# Reading a minibinder interface on a DUF86 protein

The target was a DUF86 domain-containing protein from unclassified Planctomycetota, possibly just one domain of it. The binding site was mostly helical, mixing charged, polar and nonpolar side chains. The binder had 65 residues and approached with two helices.

Target sequence: MVNQEIITRLFSLLNQYLSELKAEQQITWDDFSKGVKFKRYIERTLQMAIEVCFDAGNHIISDEGWPEAKTNREIFVRLSEKRVISASLLEDLLQMSSFRNRVVHDYADINPEVVFGILRNHLKDFESYISEILKWIESQN

Starting binder: MTPEEIREAIRILKPERRRVRALRMAAQASTGPDGPEKAEAYEELEDILNMQILYLKFELDRAEQ

This is the structural model for those sequences.
Amino acid sequence: MVNQEIITRLFSLLNQYLSELKAEQQITWDDFSKGVKFKRYIERTLQMAIEVCFDAGNHIISDEGWPEAKTNREIFVRLSEKRVISASLLEDLLQMSSFRNRVVHDYADINPEVVFGILRNHLKDFESYISEILKWIESQN
Amino acid sequence: MTPEEIREAIRILKPERRRVRALRMAAQASTGPDGPEKAEAYEELEDILNMQILYLKFELDRAEQ
């Protein structure tokens, strides 16, 4: 049975990261591409948002007594198999897990185009994660 | 690249990503001694394909502006 207090706290943190990212969404490509410092800030904030998604998913898996995910990406696969999240959202989240894997690699130098594209077009993936999980929790009651 | 070329590249990469993902999942389910090494290799390939698709989606968006 899902601990809604833990999920609520994690989603509050995720919404805080989303608010920080949304404050930066209107940056132009020209301004974004001028330096690495801002890119690193966005990368780190995205990394933290993705990791909160891992944490929330792991808590659901554990509280439901489902088999433990062996890797971070398998957290999302497990949620999709259990119909907690949709197949289309799974695809988007697997892309985000790949992005996070590249961010944490010491030698990874992620194309600024990818980071900018995620900032501009993929913050909705996190919003969908929140809404689909909350809808699923409601359906369990 | 033209928008058409970018769309074609994405169209080609998506089935390859699906195949690599299936191979990763099969390797993860394997009990053989090479299973973990194969799963790690396919995970790396899947990550590379995902990053390339994200890059191409940005290029397509920019080309259509």

All structures and binding effects described here were predicted by computation, not measured. Each design was built from, and compared with, the best so far, called the incumbent. Mutations always belong to the binder.

## 1. N50D and L54T

In helix 2, binder Asn50 lay against target Gln95 and hydrogen-bonded to Ser98, while Leu54 rested on target Gln95, Met96, Val114 and His122. When N50D and L54T were modeled, the complex was greatly destabilized. No reliable pose emerged. An enclosed charge, lost nonpolar surface or both may have been responsible.

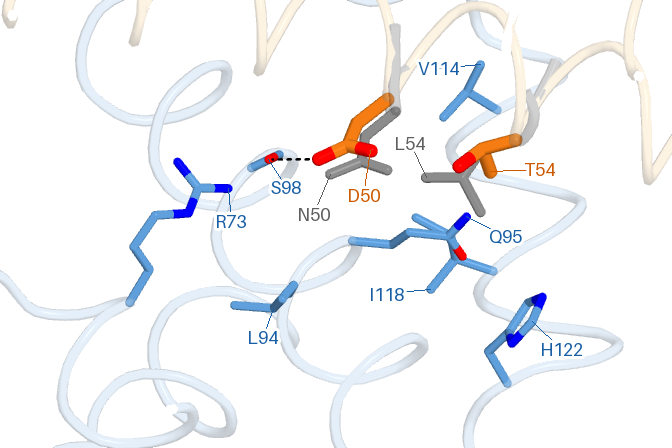
N50D and L54T near target Gln95, Ser98 and Val114, with old side chains gray, new ones orange and target residues blue. The close-ups each come from a single predicted structure, whose polar contacts are dashed; the text goes by what most predictions agree on, which may be fewer bonds.

## 2. L54I and R62K

Binder Leu54 sat in that largely nonpolar patch, and Arg62 grazed target Trp29. Against the incumbent, the L54I/R62K variant lost on predicted affinity. Ile54 touched only target Gln95 and Ile118, and Lys62 made no lasting contact. Isoleucine branches closer to the backbone than leucine and perhaps fitted less well.

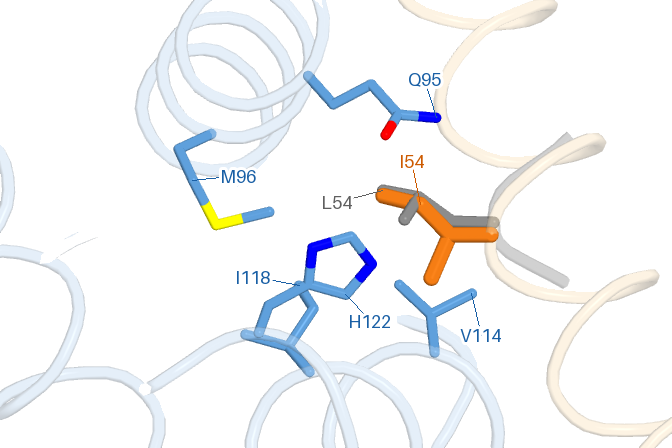
L54I near target Gln95, Met96, Val114 and Ile118.

## 3. D47T and Y55H

Binder Asp47 formed a salt bridge with target Arg73 and hydrogen bonds with Ser98 and Asn101, while Tyr55 leaned on target Glu113 and Val114. The D47T/Y55H variant probably bound far less strongly, according to the prediction. Its placement was uncertain. Threonine lacks the carboxylate that linked three partners, a plausible cause.

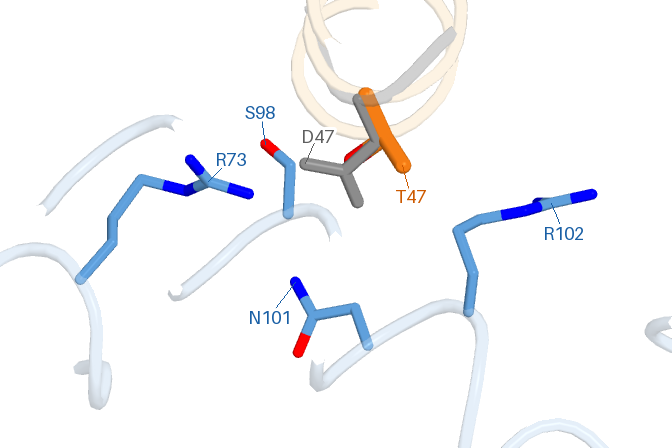
D47T overlaid on the incumbent's pose, near target Arg73, Ser98 and Asn101.

## 4. R21E and E43G

Binder Arg21, in helix 1, paired with target Glu91, and Glu43, in helix 2, with target Arg73. The computed affinity conferred by R21E and E43G roughly equaled the incumbent's, and neither was kept. Glu21 brushed target Leu94, and binder Glu46 lost its bridge to Arg73. Two new contacts may have compensated: the Gly43 backbone hydrogen-bonded to Arg73, and binder Lys14 paired with Glu91.

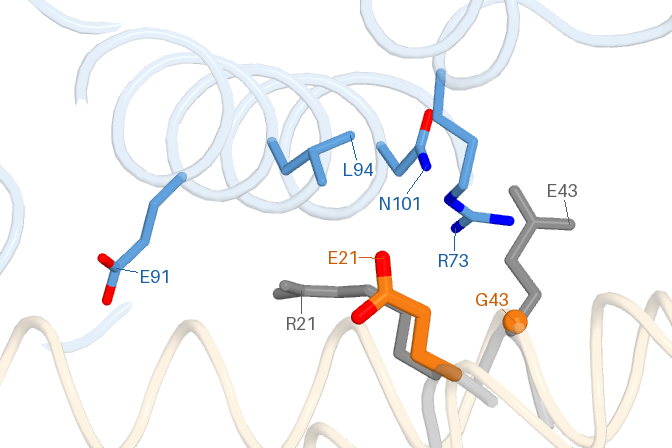
E43G and R21E near target Arg73, Glu91 and Leu94.

## 5. R11E and E44N

Binder Arg11, in helix 1, had no regular partner, while Glu44, in helix 2, formed a salt bridge with target Arg102. The R11E/E44N variant's predicted affinity was higher, and it became the incumbent, carrying both mutations forward. Neither new residue held a contact, and binder Leu54 no longer touched target His122. The contacts did not explain the gain.

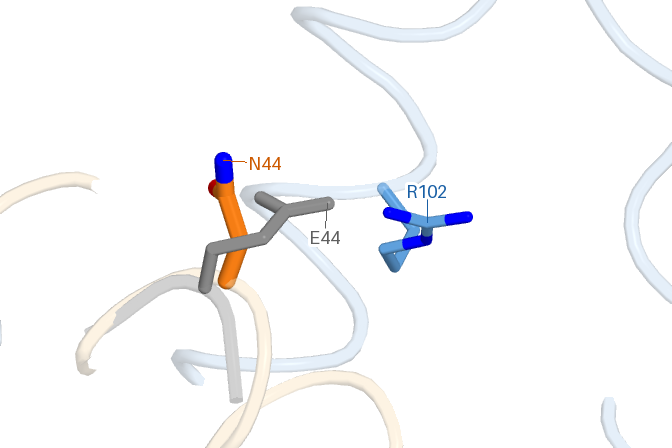
E44N beside target Arg102.

## 6. R24K and L54H

Binder Arg24 sat near the like-charged target Arg73, and Leu54 now touched target Gln95, Met96, Val114 and Ile118. Once R24K and L54H were made, the modeled interaction was severely undermined. No dependable pose was found. A polar imidazole ring likely suited leucine's greasy surroundings poorly.

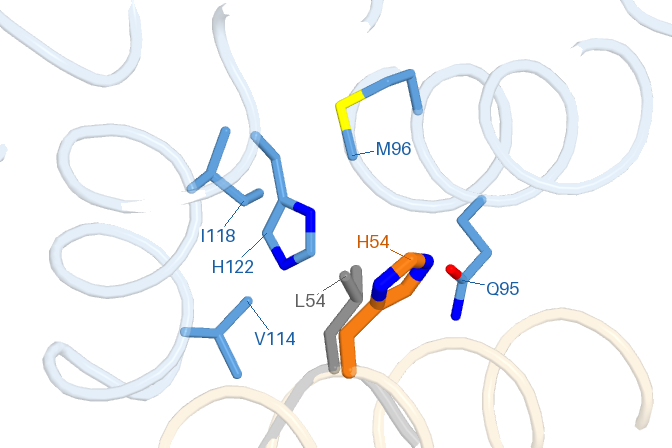
L54H overlaid on the incumbent's pose, near target Met96, Val114 and Ile118.

## 7. E43D and D47N

Binder Glu43 and Asp47 both formed salt bridges with target Arg73. When E43D and D47N were modeled, the complex was strongly destabilized, and the binder could not be placed with confidence. Asparagine keeps aspartate's size but not its charge, suggesting that charge mattered at 47, although the shortened acid at 43 confounded the comparison.

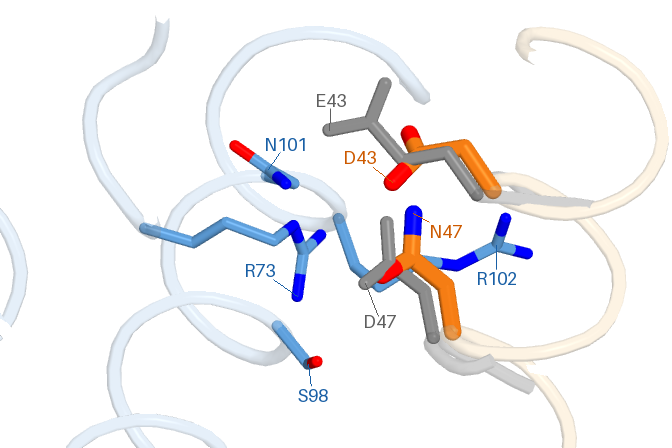
D47N and E43D overlaid on the incumbent's pose, near target Arg73, Ser98 and Asn101.

## 8. R21K and D61T

Binder Arg21 paired with target Glu91, and Asp61, late in helix 2, hydrogen-bonded to target Asn121. Against the incumbent, the R21K/D61T variant lost on computed affinity. Lys21 found no steady partner, and Thr61 only skimmed Asn121. Since design 4 had tolerated losing Arg21, the missing hydrogen bond was the likelier cost.

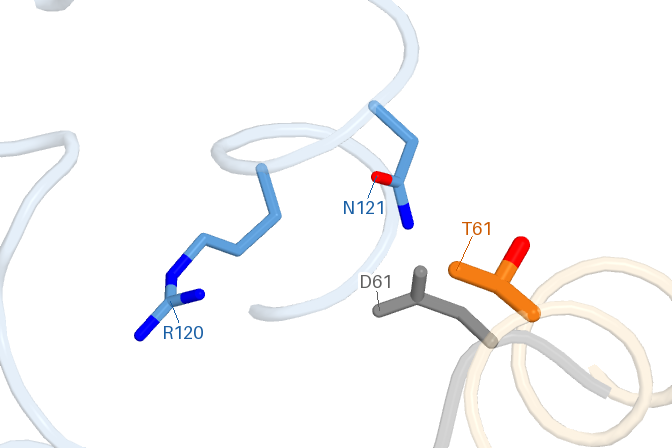
D61T near target Arg120 and Asn121.

## 9. E43R and F58H

Binder Glu43 paired with target Arg73, and Phe58 lay across target Trp29, Glu113, Phe116 and Gly117. The E43R/F58H variant was expected to bind much less strongly. It had no trustworthy pose. Arg43 could have repelled Arg73, while histidine offered a smaller, more polar ring to an aromatic patch.

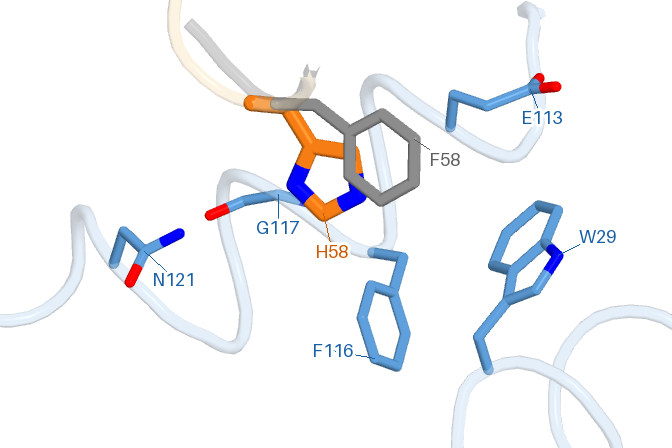
F58H overlaid on the incumbent's pose, near target Trp29, Phe116 and Gly117.

## 10. E43H and R62H

Binder Glu43 bridged to target Arg73, and Arg62 made glancing contact with target Trp29. The predicted affinity conferred by E43H and R62H trailed the incumbent's by a wide margin. His43 still lay against Arg73 and hydrogen-bonded to it, while His62 had no steady partner. A salt bridge was gone, but glycine had been tolerated at 43, so that alone hardly explained the drop.

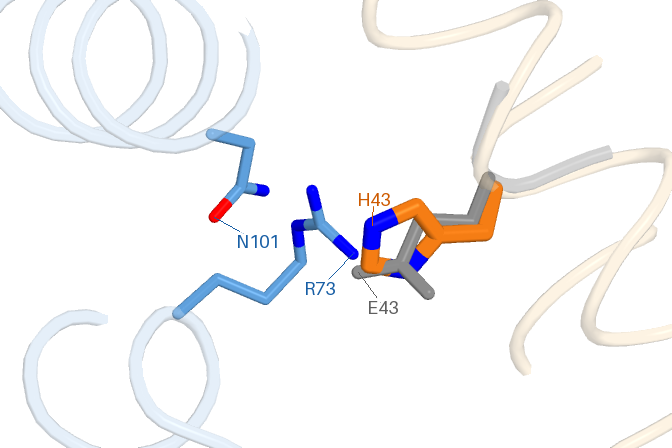
E43H near target Arg73 and Asn101.

## 11. D47Q and K57L

Binder Asp47 linked target Arg73, Ser98 and Asn101, and Lys57 hydrogen-bonded to target Gln95. The D47Q/K57L variant's computed affinity was far lower. Its pose was unresolved. Glutamine is longer than aspartate and neutral, and leucine's side chain cannot hydrogen-bond, so both polar attachments may have suffered.

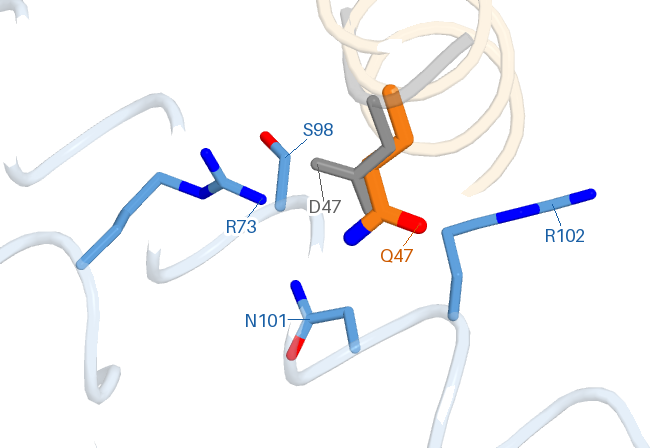
D47Q overlaid on the incumbent's pose, near target Arg73, Ser98 and Asn101.

## 12. E46M and F58E

Binder Glu46 paired with target Arg73, and Phe58 covered the patch around target Trp29 and Phe116. Once E46M and F58E were made, the predicted interaction was badly undermined, leaving no credible pose. Design 4 had coped without the Glu46 bridge, so suspicion fell on putting an acid against aromatic rings and beside target Glu113.

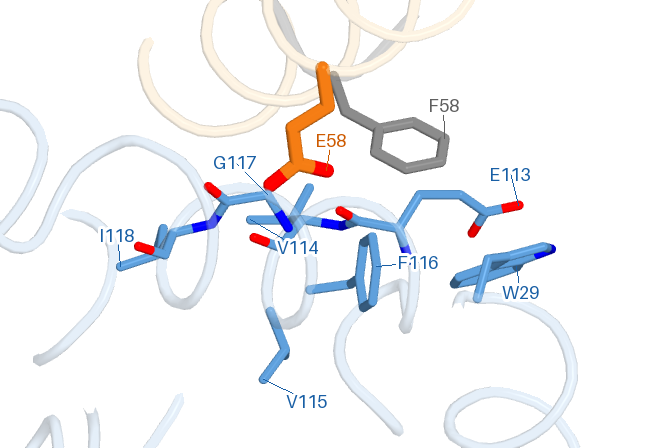
F58E overlaid on the incumbent's pose, near target Trp29, Glu113 and Phe116.

## 13. M51G and L54K

Binder Met51 rested on target Phe99 and Arg102, one helical turn from Leu54 in its nonpolar patch. When M51G and L54K were modeled, the complex was heavily destabilized. No binding arrangement was convincing. Glycine removes packing surface and loosens helices, and burying lysine's charge is costly, so either could have sufficed.

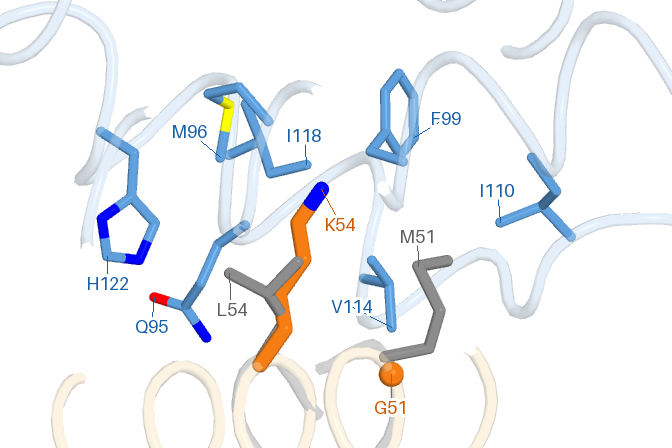
L54K and M51G overlaid on the incumbent's pose, near target Met96, Phe99 and Val114.

## 14. Y55R and D61E

Binder Tyr55 leaned on target Asn111 and Glu113, and Asp61 hydrogen-bonded to target Asn121. Against the incumbent, the Y55R/D61E variant lost on predicted affinity. Arg55 touched Asn111 and target Val114, and Glu61 kept the hydrogen bond. Binder Arg62 gained a salt bridge to Glu113, but Lys57 lost its bond to target Gln95. A flexible arginine may have replaced tyrosine's broad ring poorly.

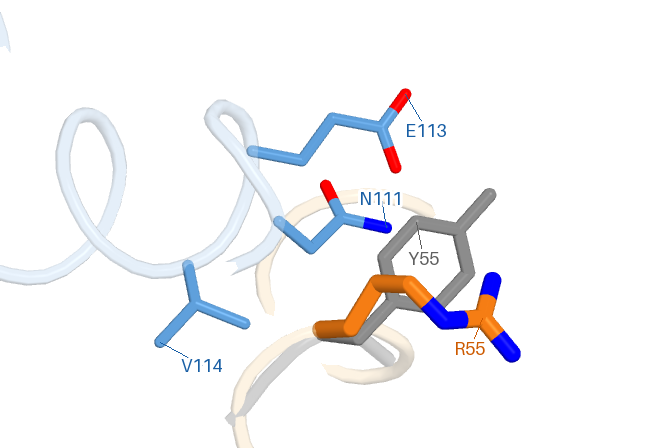
Y55R near target Asn111, Glu113 and Val114.

## 15. R17Y and L54T

Binder Arg17, in helix 1, formed a salt bridge with target Glu91, and Leu54 contacted target Met96, Val114 and Ile118. The R17Y/L54T variant was predicted to bind far less strongly. As in design 1, no reliable pose appeared. Their shared threonine was probably too small and polar, although losing Arg17 could have contributed.

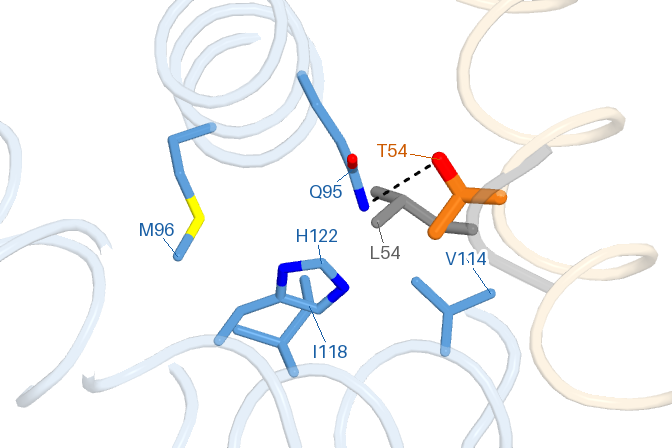
L54T near target Met96, Val114 and Ile118.

## 16. Q28N and Y55H

Binder Gln28, in helix 1, brushed target Thr71 and Glu74, while Tyr55 lay on target Asn111 and Glu113. The modeled affinity conferred by Q28N and Y55H trailed the incumbent's. Asn28 held no contact, but His55 hydrogen-bonded to both of tyrosine's partners. Those bonds perhaps failed to repay the cost of shedding water. The milder loss here also pointed to D47T as a contributor in design 3.

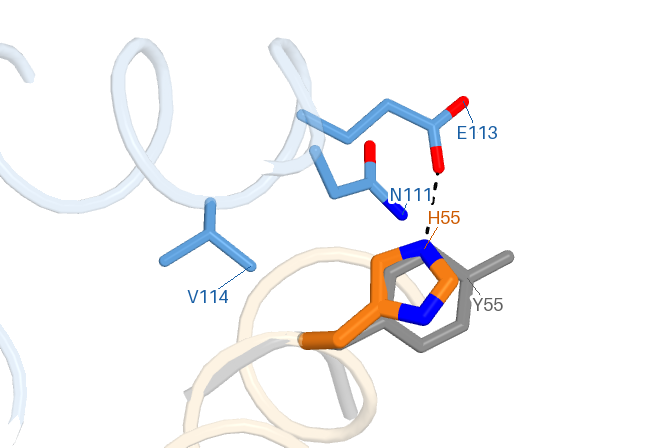
Y55H near target Asn111, Glu113 and Val114.

## 17. R21Q and I48D

Binder Arg21 paired with target Glu91, and Ile48, in helix 2, just reached target Arg102. The R21Q/I48D variant's computed affinity was higher, so it became the incumbent with both mutations. Gln21 merely brushed target Leu94, whereas Asp48 formed a salt bridge with Arg102. The binder's Asn44 backbone also hydrogen-bonded to Arg102, and its Asn50 to the Leu94 backbone. Giving Arg102 an acidic partner plausibly helped, though I48D was never tested alone.

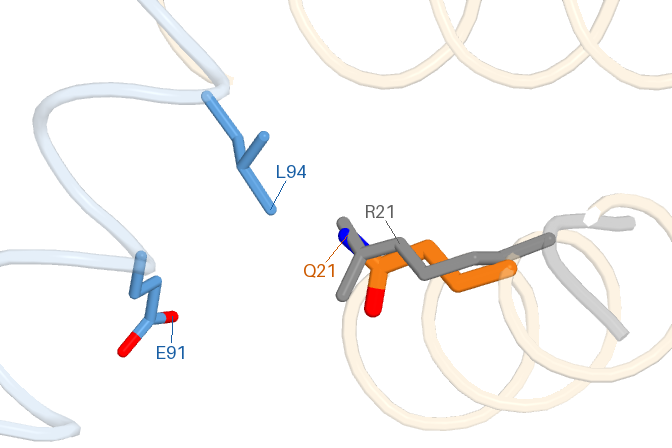
R21Q near target Glu91 and Leu94.

## 18. E37A and F58Y

Binder Glu37 had no regular partner, and Phe58 lay on target Trp29, Glu113, Phe116 and Gly117. Once E37A and F58Y were made, the predicted interaction stayed about as strong, and the incumbent remained. Ala37 likewise held no contact, while Tyr58 kept all those partners except Trp29. Retaining a large aromatic ring apparently preserved most of the fit.

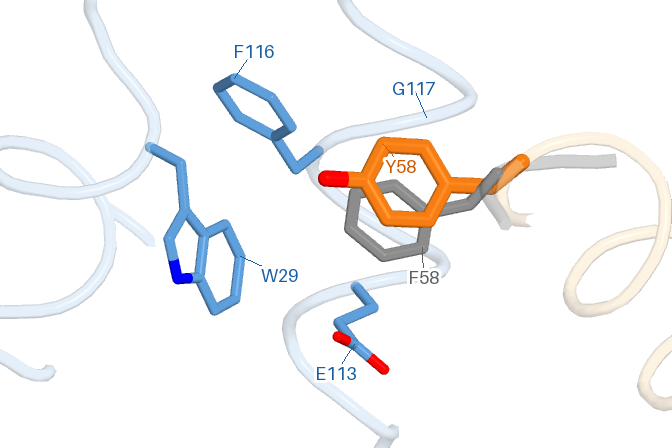
F58Y near target Trp29, Glu113, Phe116 and Gly117.

## 19. K14F and E43Q

Binder Lys14, in helix 1, grazed target Glu91, and Glu43 paired with target Arg73. When K14F and E43Q were modeled, the complex was destabilized. Phe14 made no lasting contact, and Gln43 only skimmed Arg73 and target Asn101, although binder Lys57 gained a salt bridge to target Asp92. Unlike glycine in design 4, glutamine supplied no substitute bond to Arg73, which may have mattered.

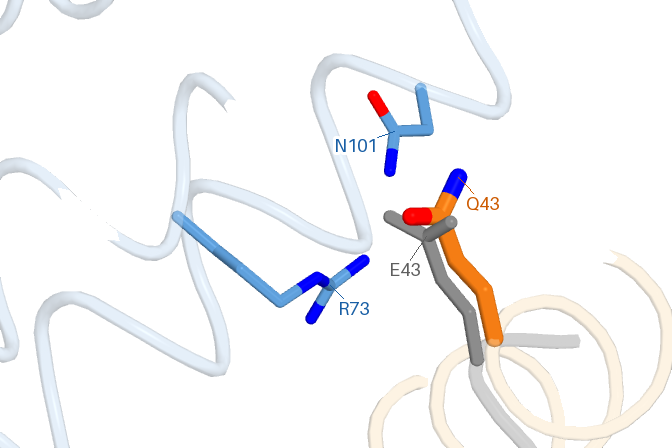
E43Q near target Arg73 and Asn101.

## What the target asked of a binder

Design 17 was the best overall, carrying R11E, R21Q, E44N and I48D. It had a confidently modeled interface and was predicted to bind far better than the starting design.

Final binder: MTPEEIREAIEILKPERRRVQALRMAAQASTGPDGPEKAEAYENLEDDLNMQILYLKFELDRAEQ

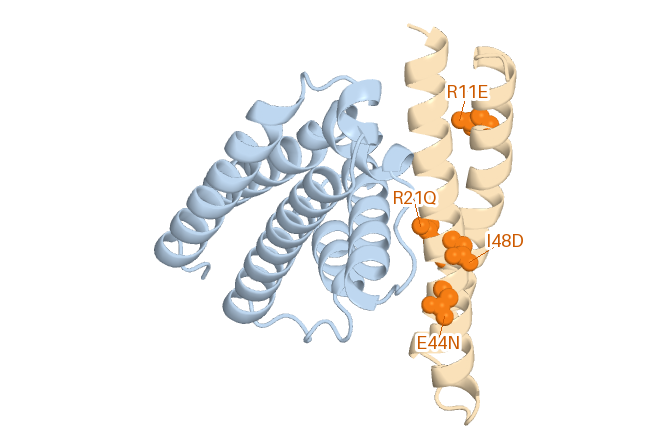
The final complex, with the target pale blue, the binder pale orange and side chains that differ from the start as orange spheres.

Because mutations came in pairs, preferences at single positions remained inferences. The predictions favored a nonpolar core on binder helix 2: leucine at 54 against target Met96, Val114 and Ile118, and phenylalanine or tyrosine at 58 against target Phe116 and Gly117. The best design also kept Met51 on target Phe99 and Tyr55 on target Asn111, Glu113 and Val114.

Beside that core, they favored acids facing the target's arginines: binder Asp47 above all, with Glu43 and Glu46, toward Arg73, and Asp48 toward Arg102. Binder Asn50, Lys57 and Asp61 supplied hydrogen bonds to target Ser98, Gln95 and Asn121, respectively. Helix 1 retained Arg17 against target Glu91, while the salt bridge from position 21 appeared dispensable.

The predictions argued against polar, charged or beta-branched residues at 54, histidine or glutamate at 58, histidine or arginine at 55 and neutral replacements for Asp47. At 43, only glycine was tolerated among the replacements tried, so even chemically similar substitutions there called for caution.